Minibinder variants against a bacterial antibiotic biosynthesis monooxygenase

The site on this bacterial antibiotic biosynthesis monooxygenase posed a problem of mixed chemistry. Its helices present leucine, isoleucine and alanine side chains among glutamates, an aspartate and an arginine, so a binder has to cover nonpolar surface while leaving nearby charges either solvated or paired. All structures and binding effects described here were inferred by computation, and none was measured.

Target sequence: MSKLGFLVRFEAKPEGAEAVGQLLRDAVELARAEEGTVSWYSFQESPTVFGVFDTFDDEEGRDAHLNGRIADAIREIAPTLLAAPPEIKRTTILAIK

Starting minibinder, 88 residues: SAAEREYLTLVFYVRMIARLLVAAGKNLSPETKREIRRAAEEAIARAGGSAERLRREKDRFIERARELIAGDPELREALEEFVRAINQ

The binder's first helix supplied most of the starting interface. Its R5 lay against target A33, T9 against target R69, and F12 among target L23, D26, A27, L30 and A73. Further along, M16 met target L23, A73 and I77, and L20 met target T80 and L81. Binder R19 touched target A19 and Q22, with a hydrogen bond to Q22 and a salt bridge to target D26. From the fourth helix, F82 and A85 rested on target E76. Every swap below was in the binder, and each mutant was made from and compared with the working design, the best sequence up to that point.

F12Q was predicted to bind far worse. The phenylalanine had bridged two target helices, and with glutamine the binder could not be placed reliably. A polar amide was probably a poor substitute for a ring lying among leucines and alanines.

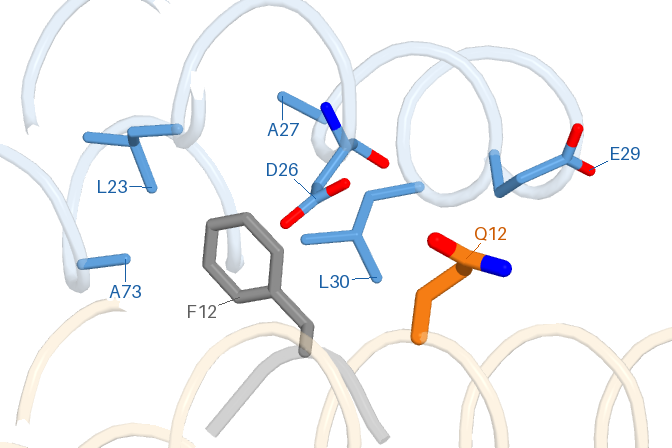
F12Q beside target L23, D26, A27, L30 and A73, with the old side chain in gray, the new one in orange and target residues in blue. Each close-up shows one of several predicted models, with close polar atoms joined by dashes; the text counts only contacts that most of the models share.

F12I/Y13F/L20V gave a large predicted loss. The swaps removed the ring at 12, took the hydroxyl from a tyrosine that had grazed target R69, and shortened the side chain facing target T80 and L81. No dependable bound arrangement emerged, and this mutant alone could not separate their effects.

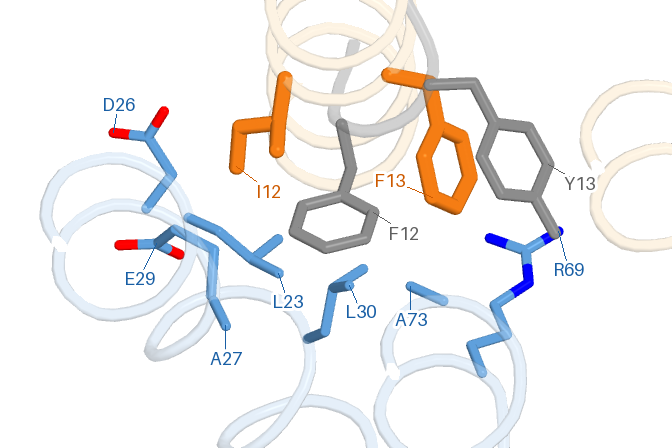
F12I and Y13F with target L23, D26, A27, L30, R69 and A73.

With R5K/T9V/F12Y, the modelled interaction got weaker. K5 kept the contact with target A33, and V9 reached target L30 as well as R69. Y12 formed a hydrogen bond to the backbone of target L23 but lost target A73, while binder R19 left target A19. Accommodating the hydroxyl may have displaced the ring, although the other swaps could have contributed.

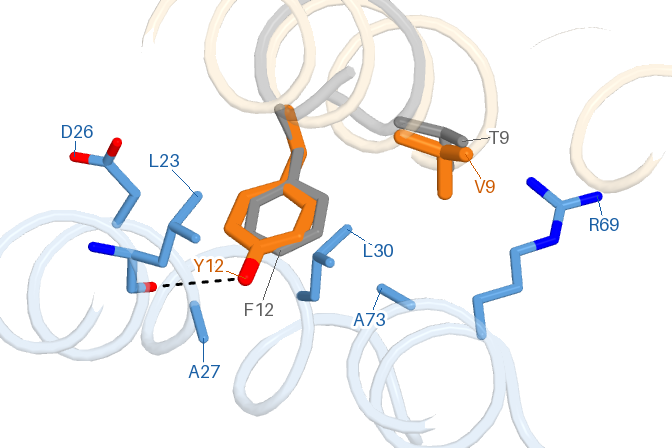
F12Y and T9V with target L23, D26, A27, L30, R69 and A73.

A23I was expected to hurt badly. The alanine had only brushed target E15, G16, A19 and L81, and the isoleucine mutant had no trustworthy placement. Light contact need not mean spare room: a methyl group may have been about all that fitted here.

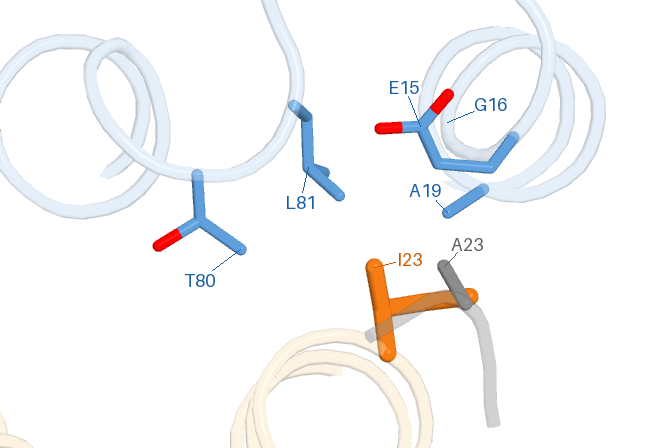
A23I near target E15, G16, A19, T80 and L81.

F82L was predicted to bind far better. Leucine rested on target E76 just as phenylalanine had, while binder L20 gained contact with target I77 and binder R19 lost target A19. The smaller side chain may have let the first helix settle differently, but these modest changes did not fully explain the size of the gain. This mutant became the working design.

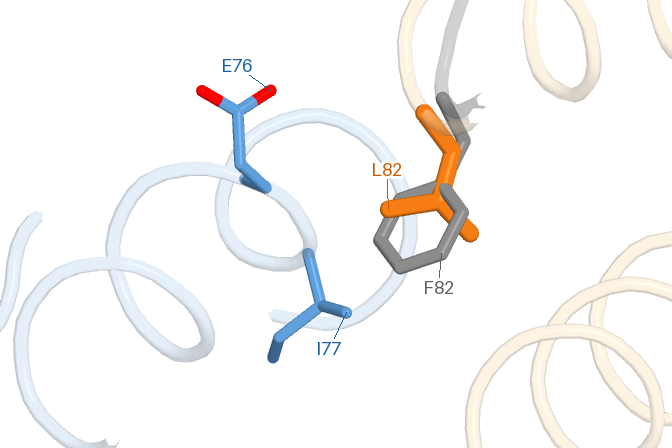
F82L beside target E76 and I77.

F12I, made alone on that background, was predicted to weaken binding greatly. The ring's contacts with target L23, D26, A27, L30 and A73 gave way to a complex too uncertain to interpret. Since isoleucine is also nonpolar, the result suggested that the reach and flat shape of phenylalanine mattered too.

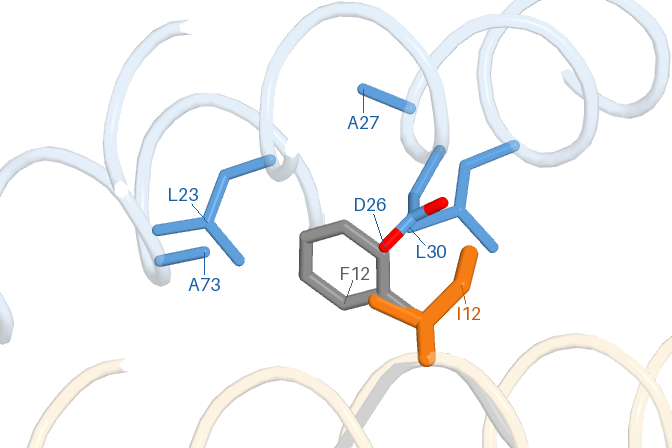
F12I laid onto the earlier design's pose, with target L23, D26, A27, L30 and A73.

For R5F/A23L/E81K, the predicted loss was large. F5 touched target E34 in addition to A33, and the new leucine at 23 pressed against target E15, G16 and L81. K81, like the glutamate before it, hardly reached target E76. The added contacts may have reflected crowding at 23, in keeping with A23I, though no swap was isolated here.

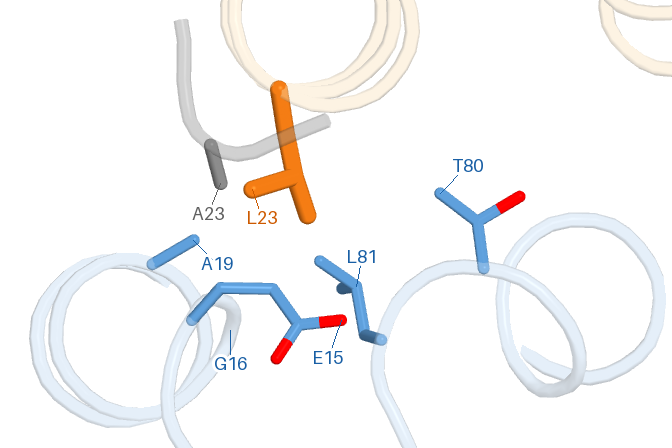
A23L with target E15, G16, A19, T80 and L81.

L20G was predicted to bind worse. Leucine had covered target I77 and T80, whereas glycine only skimmed those residues and target L81. Binder L82 picked up target I77 without making up the difference. Glycine probably left nonpolar surface uncovered, and its flexibility may also have loosened the helix.

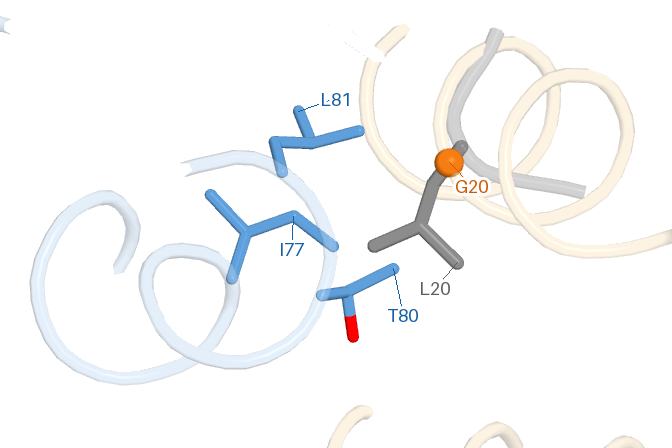
L20G opposite target I77, T80 and L81.

The modelled interaction became much weaker with L8A/F12V/L20Y. Position 8 traded a faint contact with target L30 for packing on target E29. V12 met target D26, E29 and L30 but lost L23, A27 and A73, and Y20 kept target I77 and T80 while adding a hydrogen bond to T80. Elsewhere, binder T9 and Y13 gained target L30, and binder M16 lost target I77. The pattern suggested a shifted helix whose new contacts did not repay the old ones.

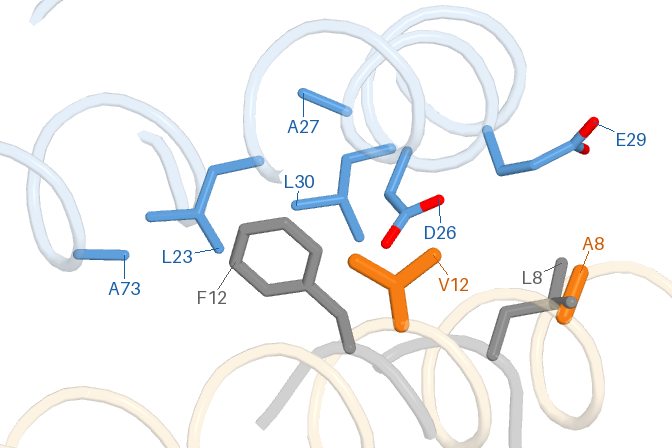
F12V and L8A with target L23, D26, A27, E29, L30 and A73.

A24K was expected to hurt. Alanine had scarcely reached target T80, and lysine lay against it. That added contact did not explain the loss, though bringing a charge to the interface without an evident partner may have carried a cost.

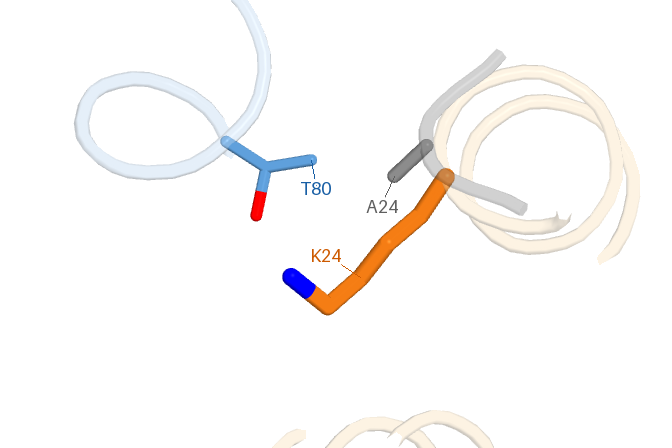
A24K next to target T80.

Y13L/L20V/R37L was predicted to strengthen binding. L13 settled against target R69, which tyrosine had only grazed, and V20 touched target T80 and L81 where leucine had touched I77 and T80. Position 37, on the second helix, had no consistent target contact before or after. Leucine at 13 may have suited the aliphatic stem of the arginine, but the gain belonged to the three swaps together, and all were carried into the working design. Valine's acceptability here also pointed to F12I as the likelier problem in F12I/Y13F/L20V.

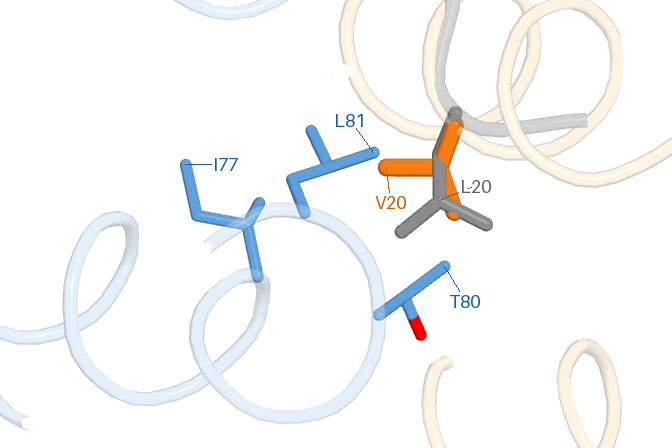
L20V with target I77, T80 and L81.

L13Q/R19F/A23T brought a steep predicted loss. In the working design, L13 had rested on target R69 and R19 on target Q22, but the mutant could not be positioned with confidence. A polar group at 13, a ring in place of arginine and a branched side chain at 23 were all plausible causes.

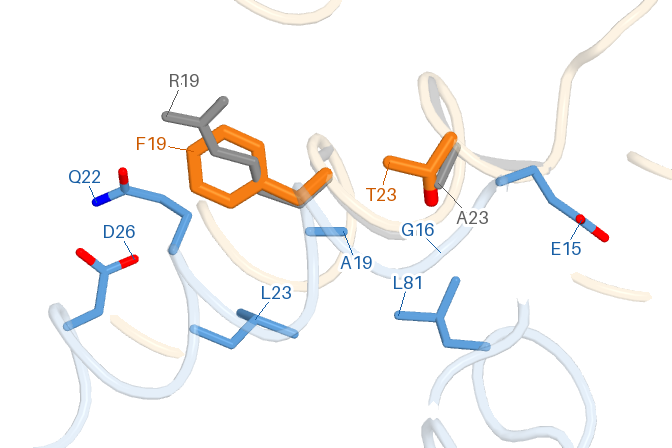
R19F and A23T laid onto the earlier design's pose, with target E15, G16, A19, Q22, L23, D26 and L81.

R15E/R19E/A23L was predicted to bind far worse. R15 had lain at the edge of contact with target D26, and R19 against target Q22; the mutant gave no reliable geometry for comparison. Two new glutamates could have been repelled by this acidic stretch of the target, although enlarging position 23 might have been enough by itself.

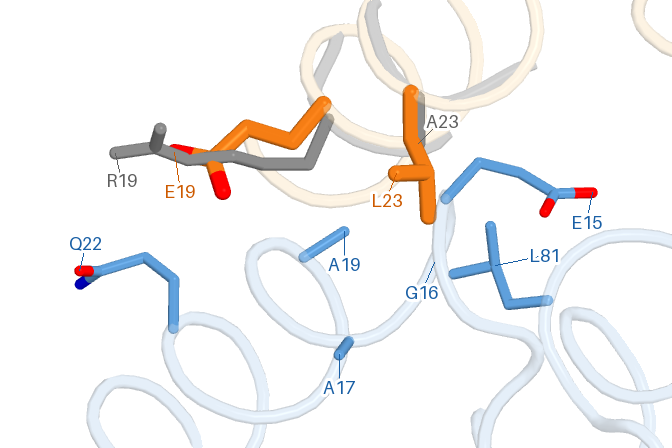
R19E and A23L laid onto the earlier design's pose, with target E15, G16, A19, Q22 and L81.

L13F/A24L/I44V weakened the modelled interaction sharply. F13 reached target A73 as well as R69, L24 closed on target T80, and position 44 still had no lasting target contact. Meanwhile, binder F12, V20 and L82 lost target A73, T80 and E76, respectively. The larger side chains appeared to compete with their neighbors for the same surface.

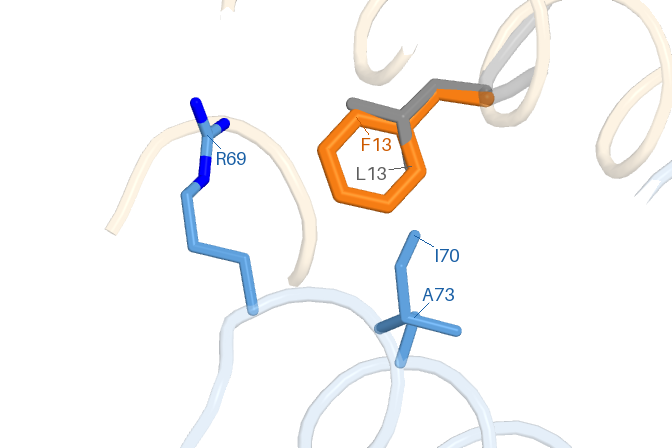
L13F with target R69, I70 and A73.

R5S left predicted binding about the same. Arginine had touched target A33, and serine made no persistent contact, suggesting that this peripheral interaction contributed little. The working design kept R5.

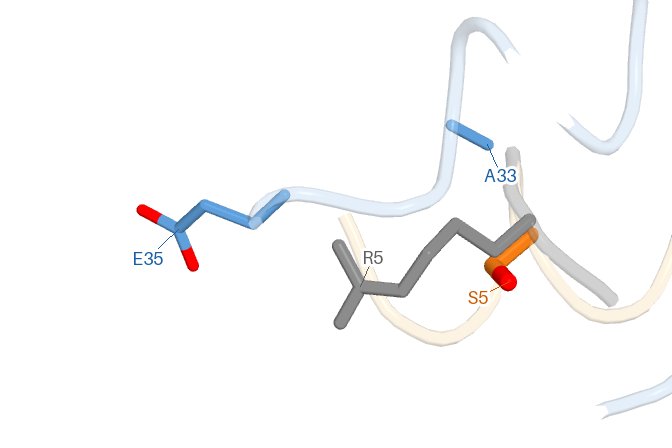
R5S near target A33 and E35.

A23H was expected to hurt severely. Where alanine had made only glancing contact, histidine packed against target E15, T80 and L81 and formed hydrogen bonds to the backbones of E15 and T80. Changes ran along the helix: binder E6 gained a salt bridge to target R69, binder T9 moved from target R69 to I70, and binder F12 lost target L30 and A73. Bulk at 23 probably levered the helix away from its better fit.

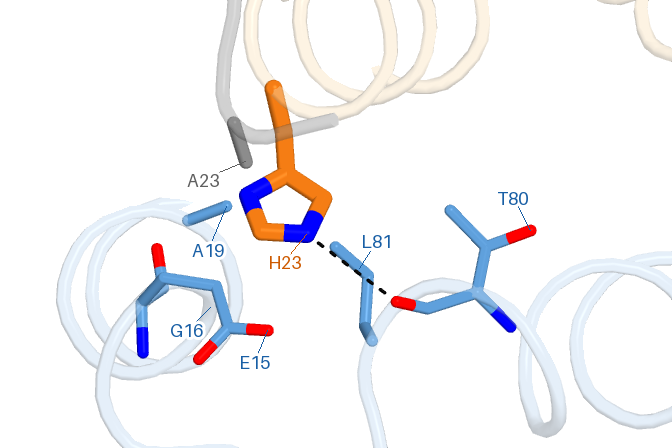
A23H with target E15, G16, A19, T80 and L81.

The best design overall carried Y13L/L20V/R37L/F82L. It was predicted to bind far better than the start, and its interface was modelled with confidence.

Final sequence: SAAEREYLTLVFLVRMIARVLVAAGKNLSPETKREILRAAEEAIARAGGSAERLRREKDRFIERARELIAGDPELREALEELVRAINQ

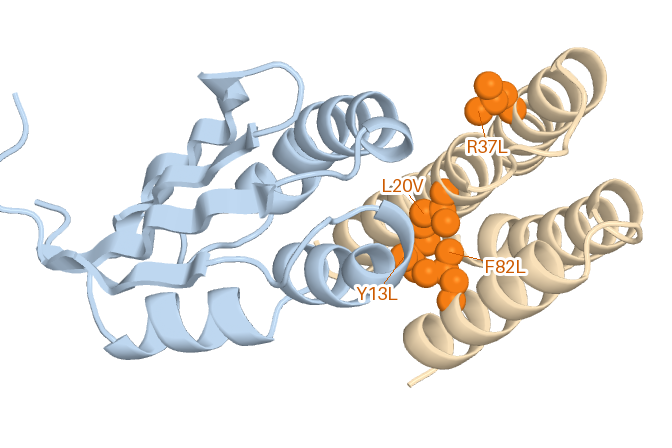
The whole final complex, with the target in pale blue, the binder in pale orange and side chains that differ from the start as orange spheres.

For this target, the predictions favored a largely nonpolar helical face with closely matched side chain sizes. At its center was binder F12, spanning target L23, D26, A27, L30 and A73; every mutant that replaced it fared worse. Binder M16 lay alongside on target L23, A73 and I77, and binder A85 on target E76, though neither was varied. Leucine was strongly preferred to phenylalanine at 82. An aliphatic side chain suited position 20, near target T80 and L81, and leucine at 13, against target R69, was part of the favored combination. Binder T9 and R19 were changed only alongside other residues, so their own requirements remained uncertain, while position 5 tolerated serine.

The predictions also favored keeping alanine at binder positions 23 and 24, especially 23. They argued against glycine at 20 and, less certainly, against acidic residues at 15 and 19. Extra packing or hydrogen bonds were not expected to help when they came at the expense of the contacts around binder F12.